Client: What surface does this nanobody cover on its target, the DUF6916 domain-containing protein from Flavisolibacter?

The target sequence is: MEVALQLLTASDFQSQVSKDFSIHFPNEVATAQLVKVVEMPPYANVERKPFSILLQTTQKDHYYQQAIYTIEQPALGSMQIFLVPVECNEAGMQYEAVFS

The starting nanobody is: QVQLVESGGGVVQPGRSLRLSCAASGSISSINLMGWYRQAPGKQRELVASIFSRSGFKNYADSVKGRFTISRDNSKNTMYLQMNSLKPEDTAVYYCYAQLRPSPLLRSEEAYEYWGQGTQVTVSS

Backbone model:
């Protein structure tokens, strides 16, 4: 089920912290854990506060460049999210998405 | 608002070395990742090497591992690609690339990335 991204809020994702997401990359479907949700100051009279999510994968020898990927999560459904590779730590590559 | 200027390309014989430079200027504090891509005639643009700003994590295409080295001089905001043991297959236009950290103030995927104009590397007799 495809979900309209403009309807999702930080609270929708916050209930899924530490839960697994499936990310459909060109050559693999990777499991990523949602590690945090960060709310940002709103613009005046905004409809939705901006926020970001940080997804942790176990990819260590490669990463995928920024693009829109299909992401699935049982509670949230199927989403088309622009992900950006932002860092590699001891567990693997991290990807960030910003909702504004 | 980020400008990337490449230099160091040229014509060299097989087995020789070149060093590419990419100077970054403008609003560079948001740069999260820098790297080099290349495109040979009739081929897709491919990643050659990249380096993440915070961790210094480096990634290389298999075809260049052990021969090319990416580095960054933070005092000069300049990234380098040392290309050793050059082969004819390395002939391509090399592009400097920078990716910004995501922000709600950036409105499209094009606003997250910047490209240099490219510098030609030709490896032939």
């Amino acid at each position: 089920m495809e979900v309209a991204l403009q309807l999702l809020t930080a609270s929708d994702f916050q209930s899924q912290v530490s839960k697994d997401f499936s990310i459909h990359f060109p050559n693999e479907v990777a499991t990523a854990q949602l590690v945090k949700v960060v709310e940002m100051p709103p613009y005046a009279n905004v409809e939705r506060k901006p926020f970001s999510i940080l997804l942790q994968t176990t990819q260590k020898d490669h990463y995928y460049q920024q693009a829109i990927y299909t992401i699935e999560q049982p509670a949230l459904g199927s989403m088309q999210i622009f992900l950006v590779p932002v860092e590699c730590n001891e567990a693997g590559m991290q990807y960030e998405a910003v909702f504004s | 608002q980020v400008q990337l200027v490449e230099s160091g390309g040229g014509v060299v014989q097989p087995g020789r070395s070149l060093r590419l430079s990419c100077a970054a200027s403008g609003s560079i504090s948001s740069i999260n990742l820098m790297g080099w891509y290349r495109q040979a005639p009739g081929k897709q643009r491919e990643l050659v090497a990249s380096i993440f700003s915070r961790s210094g994590f480096k990634n290389y295409a298999d075809s260049v591992k052990g021969r090319f080295t990416i580095s960054r001089d933070n005092s000069k905001n300049t990234m380098y690609l040392q290309m050793n043991s050059l082969k004819p297959e390395d002939t391509a236009v090399y592009y400097c690339y920078a990716q910004l950290r995501p922000s709600p103030l950036l409105r499209s995927e094009e606003a997250y990335e910047y490209w240099g104009q490219g510098t030609q590397v030709t490896v032939s007799s």

Consultant: It covers a patch of strands, mixing hydrophobic and acidic side chains, and the loops around them. All structures and binding effects here are computed, not measured. Numbering runs sequentially along each chain, without an antibody scheme. Each round mutates the best design so far, the parent sequence, and is compared with it.

Client: How does F57->W in CDR2 fare?

Consultant: It is superior by the score and enters the parent sequence. Phenylalanine rests against target C88 and M93. Tryptophan keeps both and also reaches target Y63, so its larger ring probably bridges strands and loop more fully.

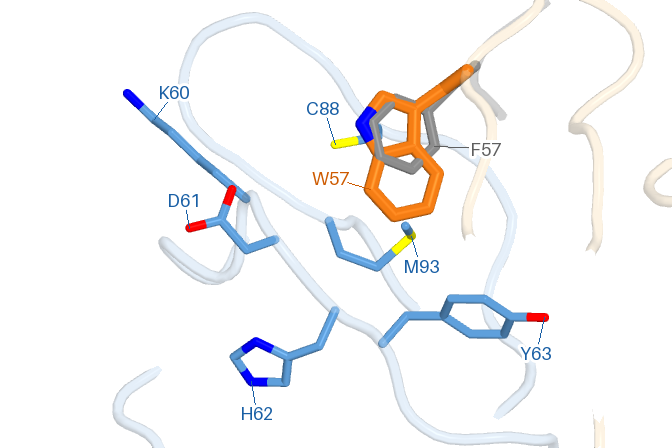
F57->W is shown with target K60, D61, H62, Y63, C88 and M93, with the old side chain gray, the new one orange and the target blue. In every panel, a dashed line is a polar contact in that particular model; some don't hold up in repeat predictions, and the text doesn't count them.

Client: What about Y97->N with Y112->L in CDR3?

Consultant: The pair is level by the score and is not kept. Binder position 97 gives up a faint touch on target Q66, while L112 keeps target F82 but loses V84. Other CDR3 residues gain contact with target V98 and Y43, which may compensate.

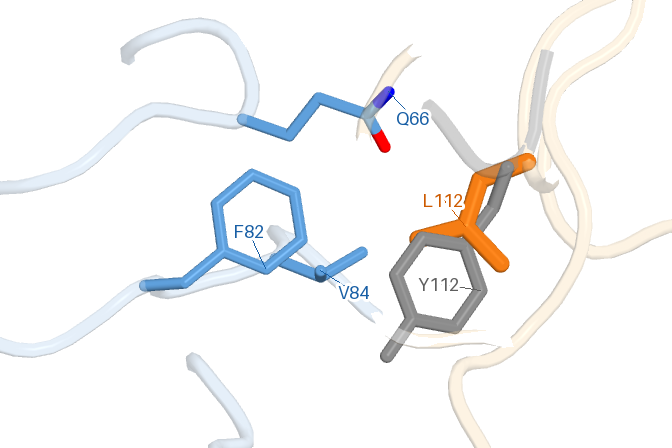
Y112->L appears with target Q66, F82 and V84.

Client: And S103->N, also in CDR3?

Consultant: The score is essentially unchanged, so the parent sequence stands. Serine and asparagine both merely graze target V98, suggesting that neither contributes much.

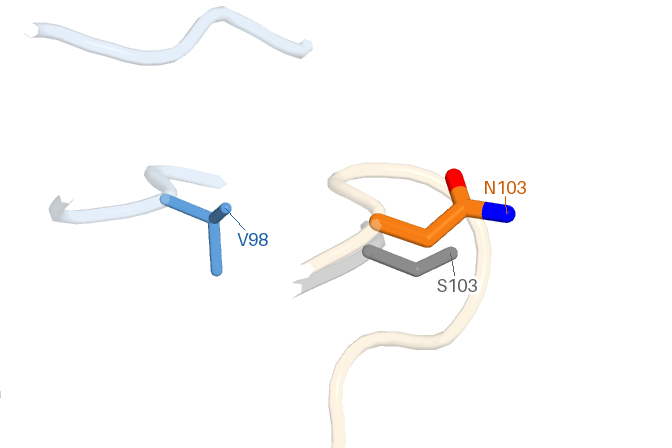
S103->N is shown beside target V98.

Client: What comes of R101->A with P102->I?

Consultant: That design is far inferior by the score and is dropped. In the parent sequence, P102 sits against target V84, V86 and E96, and R101 brushes the latter two. The mutant cannot be placed reliably, so its contacts are unknown and neither mutation can be singled out.

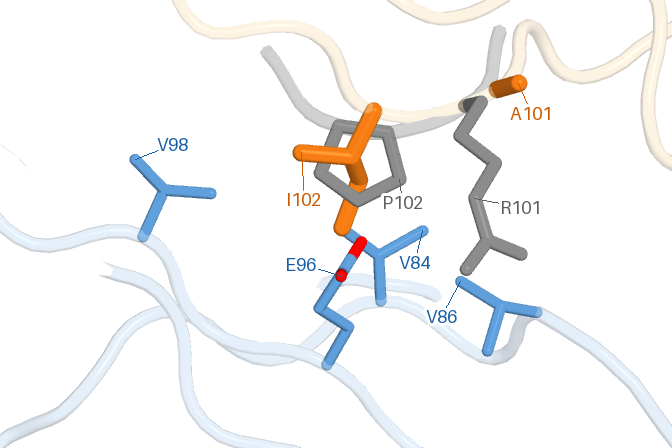
R101->A and P102->I are drawn with target V84, V86, E96 and V98.

Client: And P102->D alone?

Consultant: It is inferior by the score, so proline stays. Aspartate holds none of proline's contacts, and binder P104 loses target V98. An acid near target E96 is probably repelled, and the loop may also miss proline's rigidity.

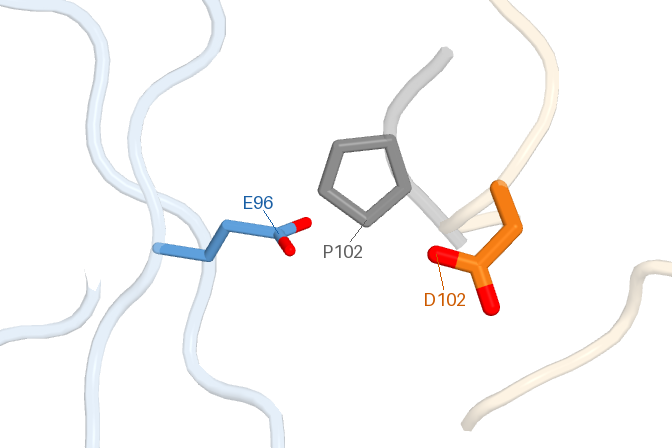
P102->D is shown near target E96, with the old binder laid onto the new pose.

Client: What does F52->Y do in CDR2?

Consultant: By the score it is far inferior, and it is discarded. Phenylalanine nestles among target Y63, P85, V86, E87 and M93, whereas tyrosine yields no dependable arrangement of the complex. Perhaps this snug site cannot accommodate a hydroxyl.

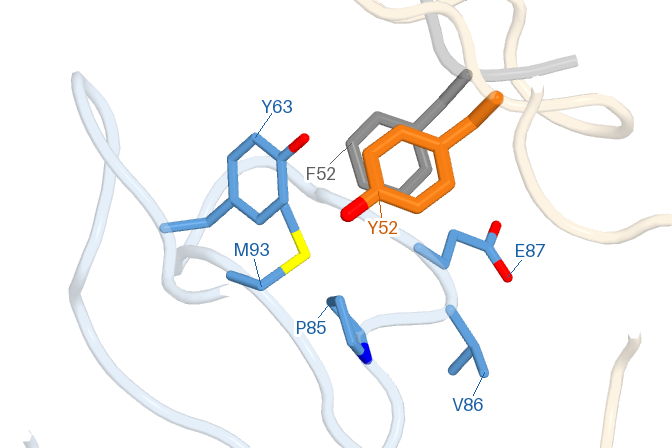
F52->Y appears among target Y63, P85, V86, E87 and M93.

Client: How about N32->A in CDR1 with E109->P in CDR3?

Consultant: Together they are superior by the score, and both join the parent sequence. Alanine gives up asparagine's hydrogen bond to the target P85 backbone and only skims P85 and V86. Binder E109 has no stable contact in the parent sequence, while proline meets target F82 and makes a backbone hydrogen bond to Q66. This round cannot divide the credit.

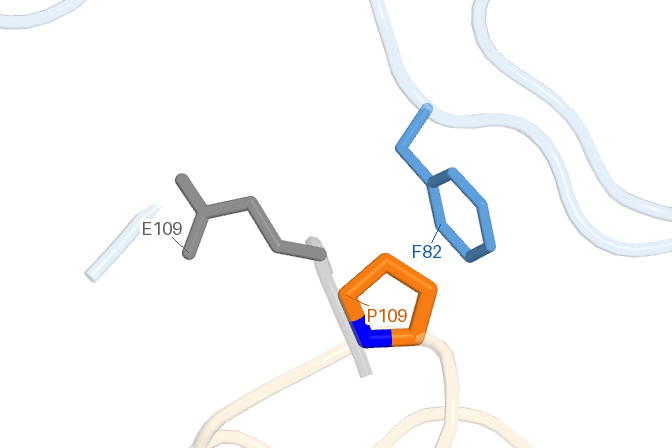
E109->P is shown by target F82, with the old binder superimposed on the new pose.

Client: What happens with Q99->N and L105->Y in CDR3?

Consultant: They tie with the parent sequence by the score and are left out. Binder position 99 trades target V84 and P85, including a hydrogen bond to the P85 backbone, for a hydrogen bond to Q66. Position 105 lies against target Y43 either way. A tie could hide opposing effects.

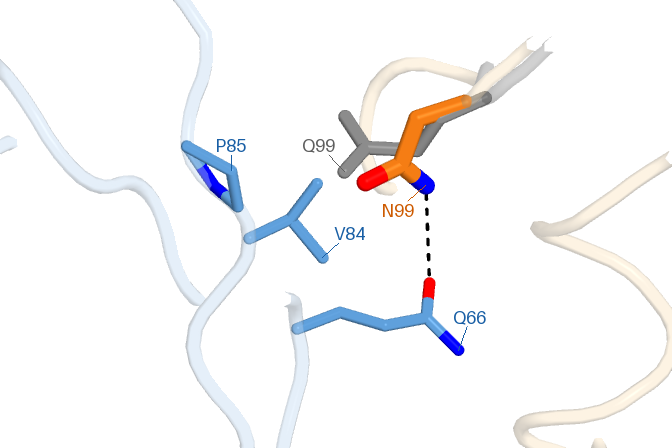
Q99->N is drawn with target Q66, V84 and P85.

Client: And N59->A in CDR2?

Consultant: The score hardly moves, and asparagine remains. Alanine still touches target Y63, so that contact apparently does not need the amide.

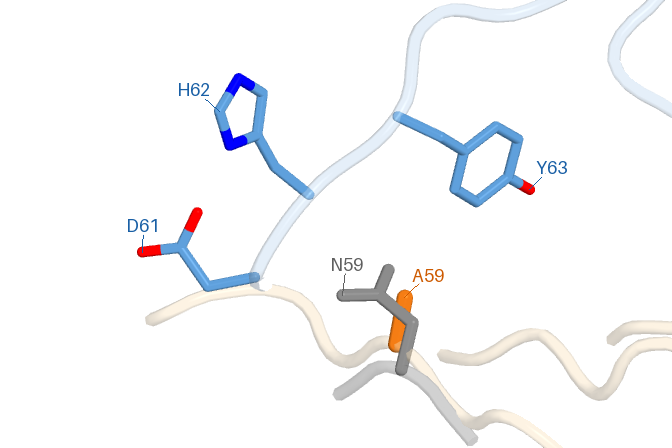
N59->A appears beside target D61, H62 and Y63.

Client: What about reversing a CDR3 charge with R107->E?

Consultant: It is equivalent by the score and is not adopted. Neither side chain has a lasting target contact, which probably explains why the charge matters little.

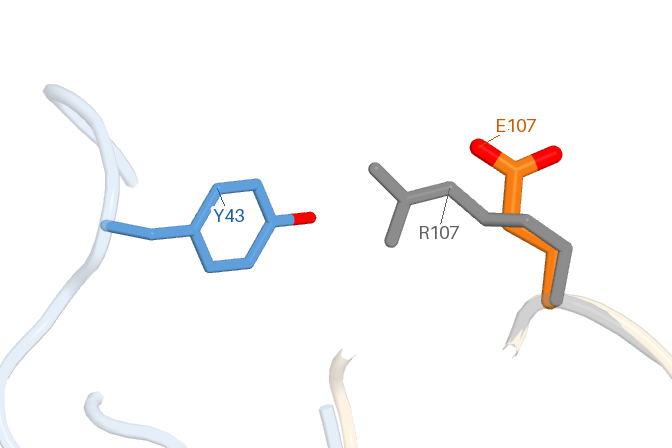
R107->E is shown with target Y43.

Client: How does L105->Y do by itself?

Consultant: Alone it is superior by the score, and it is carried forward. Tyrosine keeps leucine's contact with target Y43 and adds a hydrogen bond to the P41 backbone, which leucine's side chain cannot make. Binder S55 and W57 also gain hydrogen bonds to the target backbone at C88 and K60, respectively. This suggests that Q99->N cancels the benefit in the earlier pair.

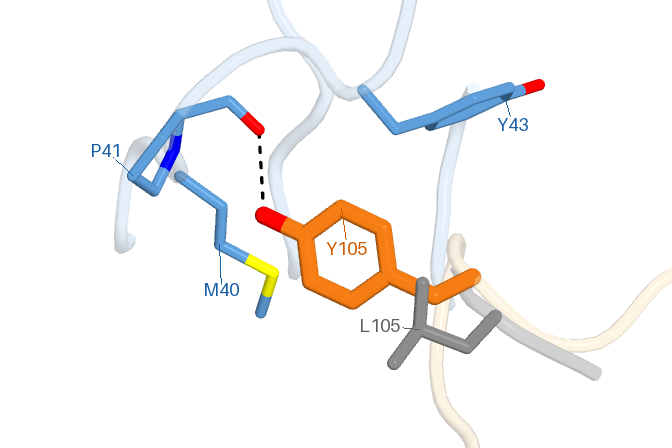
L105->Y is drawn with target M40, P41 and Y43.

Client: And S55->K in CDR2?

Consultant: The two designs are level by the score, so serine stays. Its hydrogen bonds to target E87 and the C88 backbone give way to lysine lying along E87 and N89. No salt bridge appears despite the opposite charges, and the exchange seems roughly even.

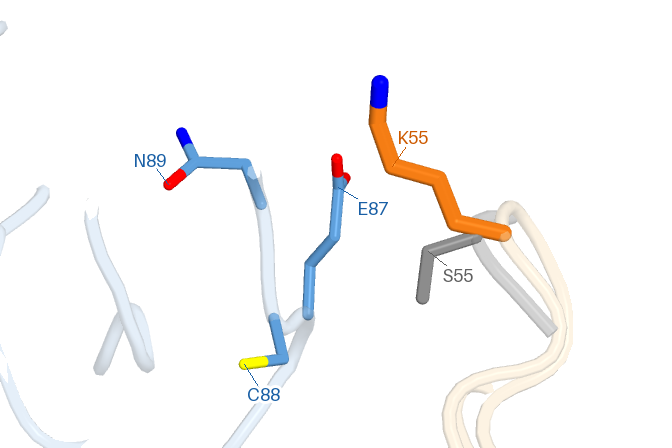
S55->K appears with target E87, C88 and N89.

Client: What does reverting with A32->N do?

Consultant: The reversion is inferior by the score, and alanine is retained. Both residues touch target V86, and asparagine regains its hydrogen bond to the P85 backbone. However, binder S55 and W57 lose their bonds to target C88 and K60. The smaller residue may let the whole nanobody settle better.

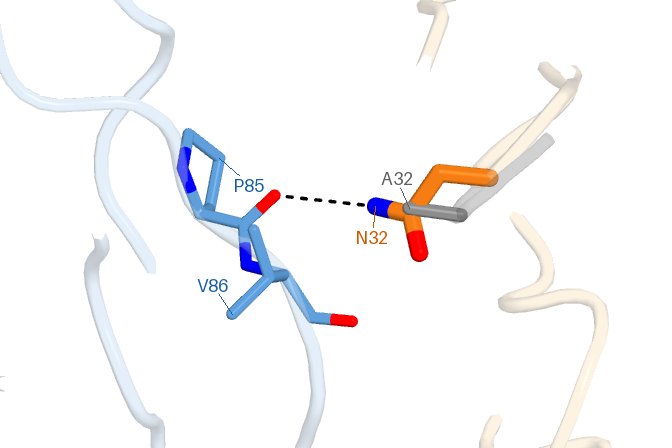
A32->N is shown beside target P85 and V86.

Client: What about P104->L in CDR3?

Consultant: By the score it is inferior, so it is set aside. Leucine keeps proline's contacts with target M40, P50 and V98 and adds Y43 and S100, but binder Y105 loses both target P41 and Y43. The bulkier residue seems to displace its neighbor.

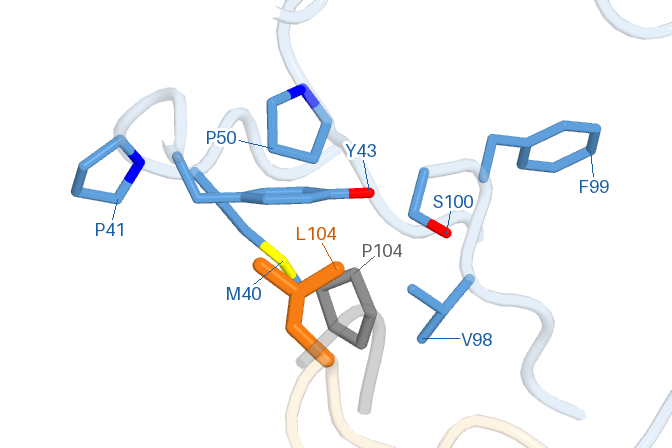
P104->L is drawn among target M40, P41, Y43, P50, V98 and S100.

Client: How do N59->L and E113->Q fare together?

Consultant: They leave the score about the same, and neither is kept. Leucine extends from target Y63 to D61 and H62, but binder W57 loses those two, so the contacts may simply change hands. Binder position 113 touches target Q66 as either residue.

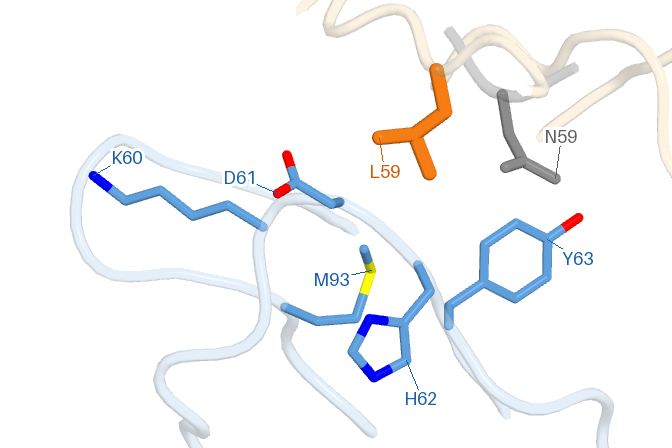
N59->L appears with target K60, D61, H62, Y63 and M93.

Client: And the reversion P109->E?

Consultant: It is on a par by the score, so proline remains. Both residues lean on target F82. Taken with the other reversion, this points to N32->A as the likelier source of that pair's gain.

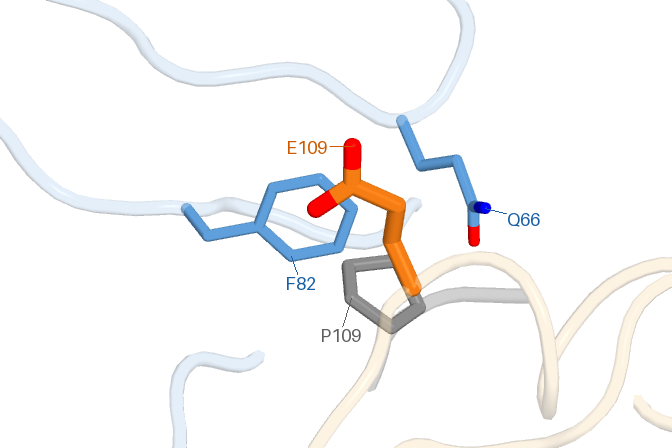
P109->E is shown with target Q66 and F82.

Client: What comes of E113->Y in CDR3?

Consultant: Tyrosine is inferior by the score, and glutamate stays. Both rest against target Q66, so the contacts do not explain the difference.

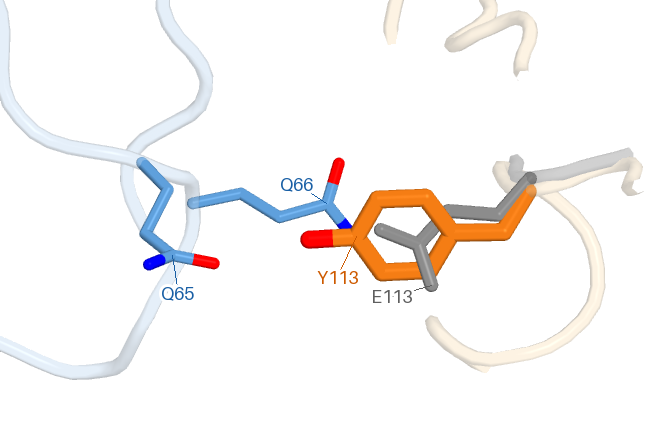
E113->Y is drawn beside target Q65 and Q66.

Client: What about S50->G in CDR2 with R101->K in CDR3?

Consultant: The pair is far inferior by the score and is dropped. Glycine loses serine's hydrogen bond to target Y63. Lysine, though still positive, holds neither arginine's salt bridge to target E96 nor its contact with V86. Either mutation, or both, could be responsible.

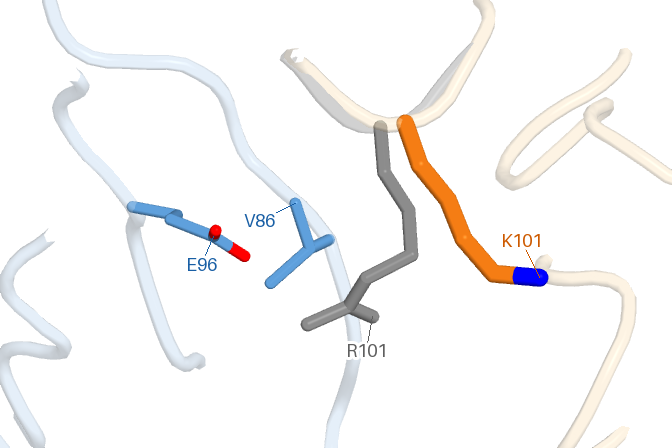
R101->K appears with target V86 and E96.

Client: And Q99->L?

Consultant: Leucine is superior by the score and enters the parent sequence. It gives up glutamine's hydrogen bond to the target P85 backbone, but keeps contact with V84 and P85 and adds Q66. Binder Y97 and E113 gain hydrogen bonds to target Q66, while binder Y105 loses its bond to target P41. A nonpolar side chain probably suits the valine and proline here, which the shorter, polar asparagine fails to hold.

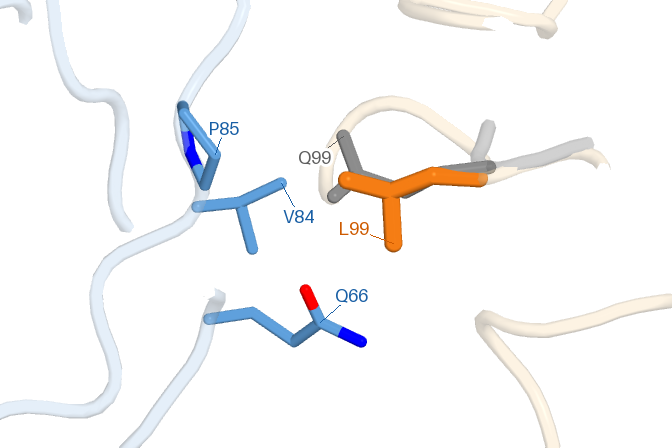
Q99->L is shown with target Q66, V84 and P85.

Client: Which design is best overall?

Consultant: The one carrying N32->A, F57->W, Q99->L, L105->Y and E109->P. It is far superior to the start by the score, and its interface is predicted with confidence.

Its sequence is: QVQLVESGGGVVQPGRSLRLSCAASGSISSIALMGWYRQAPGKQRELVASIFSRSGWKNYADSVKGRFTISRDNSKNTMYLQMNSLKPEDTAVYYCYALLRPSPYLRSPEAYEYWGQGTQVTVSS

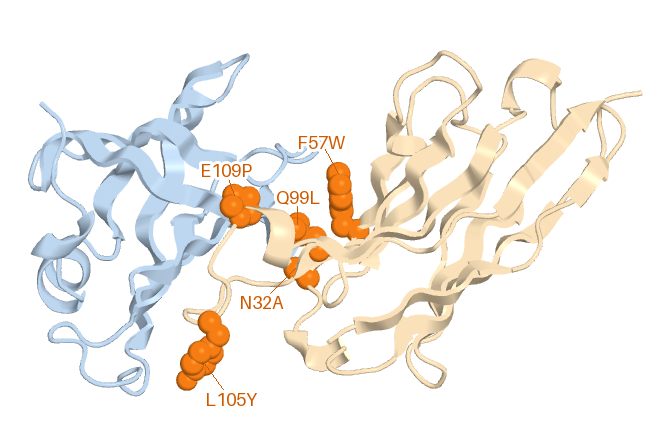
The whole final complex is shown with the target pale blue, the binder pale orange and the side chains that differ from the start as orange spheres.

Client: So what does this target want from a binder?

Consultant: The predictions favor fitted hydrophobic side chains over the strands and aromatic rings reaching the loops. In CDR2, that means F52 among target Y63, P85 and M93, with W57 spanning from target C88 to the Y63 loop. Around target V84 to V86, they favor a small A32, a nonpolar L99 and a rigid P102. Farther along, they favor a compact P104 at target M40, P50 and V98, with Y105 against target Y43.

They also support keeping binder S50 bonded to target Y63 and binder R101 paired with target E96, though neither is mutated alone. Binder positions 55, 59, 103, 107 and 109 tolerate the replacements tried.

The predictions disfavor a hydroxyl on binder F52, an acid at 102, asparagine at 32, leucine at 104 and tyrosine at 113. An added contact or hydrogen bond need not improve predicted binding, especially when other residues lose theirs.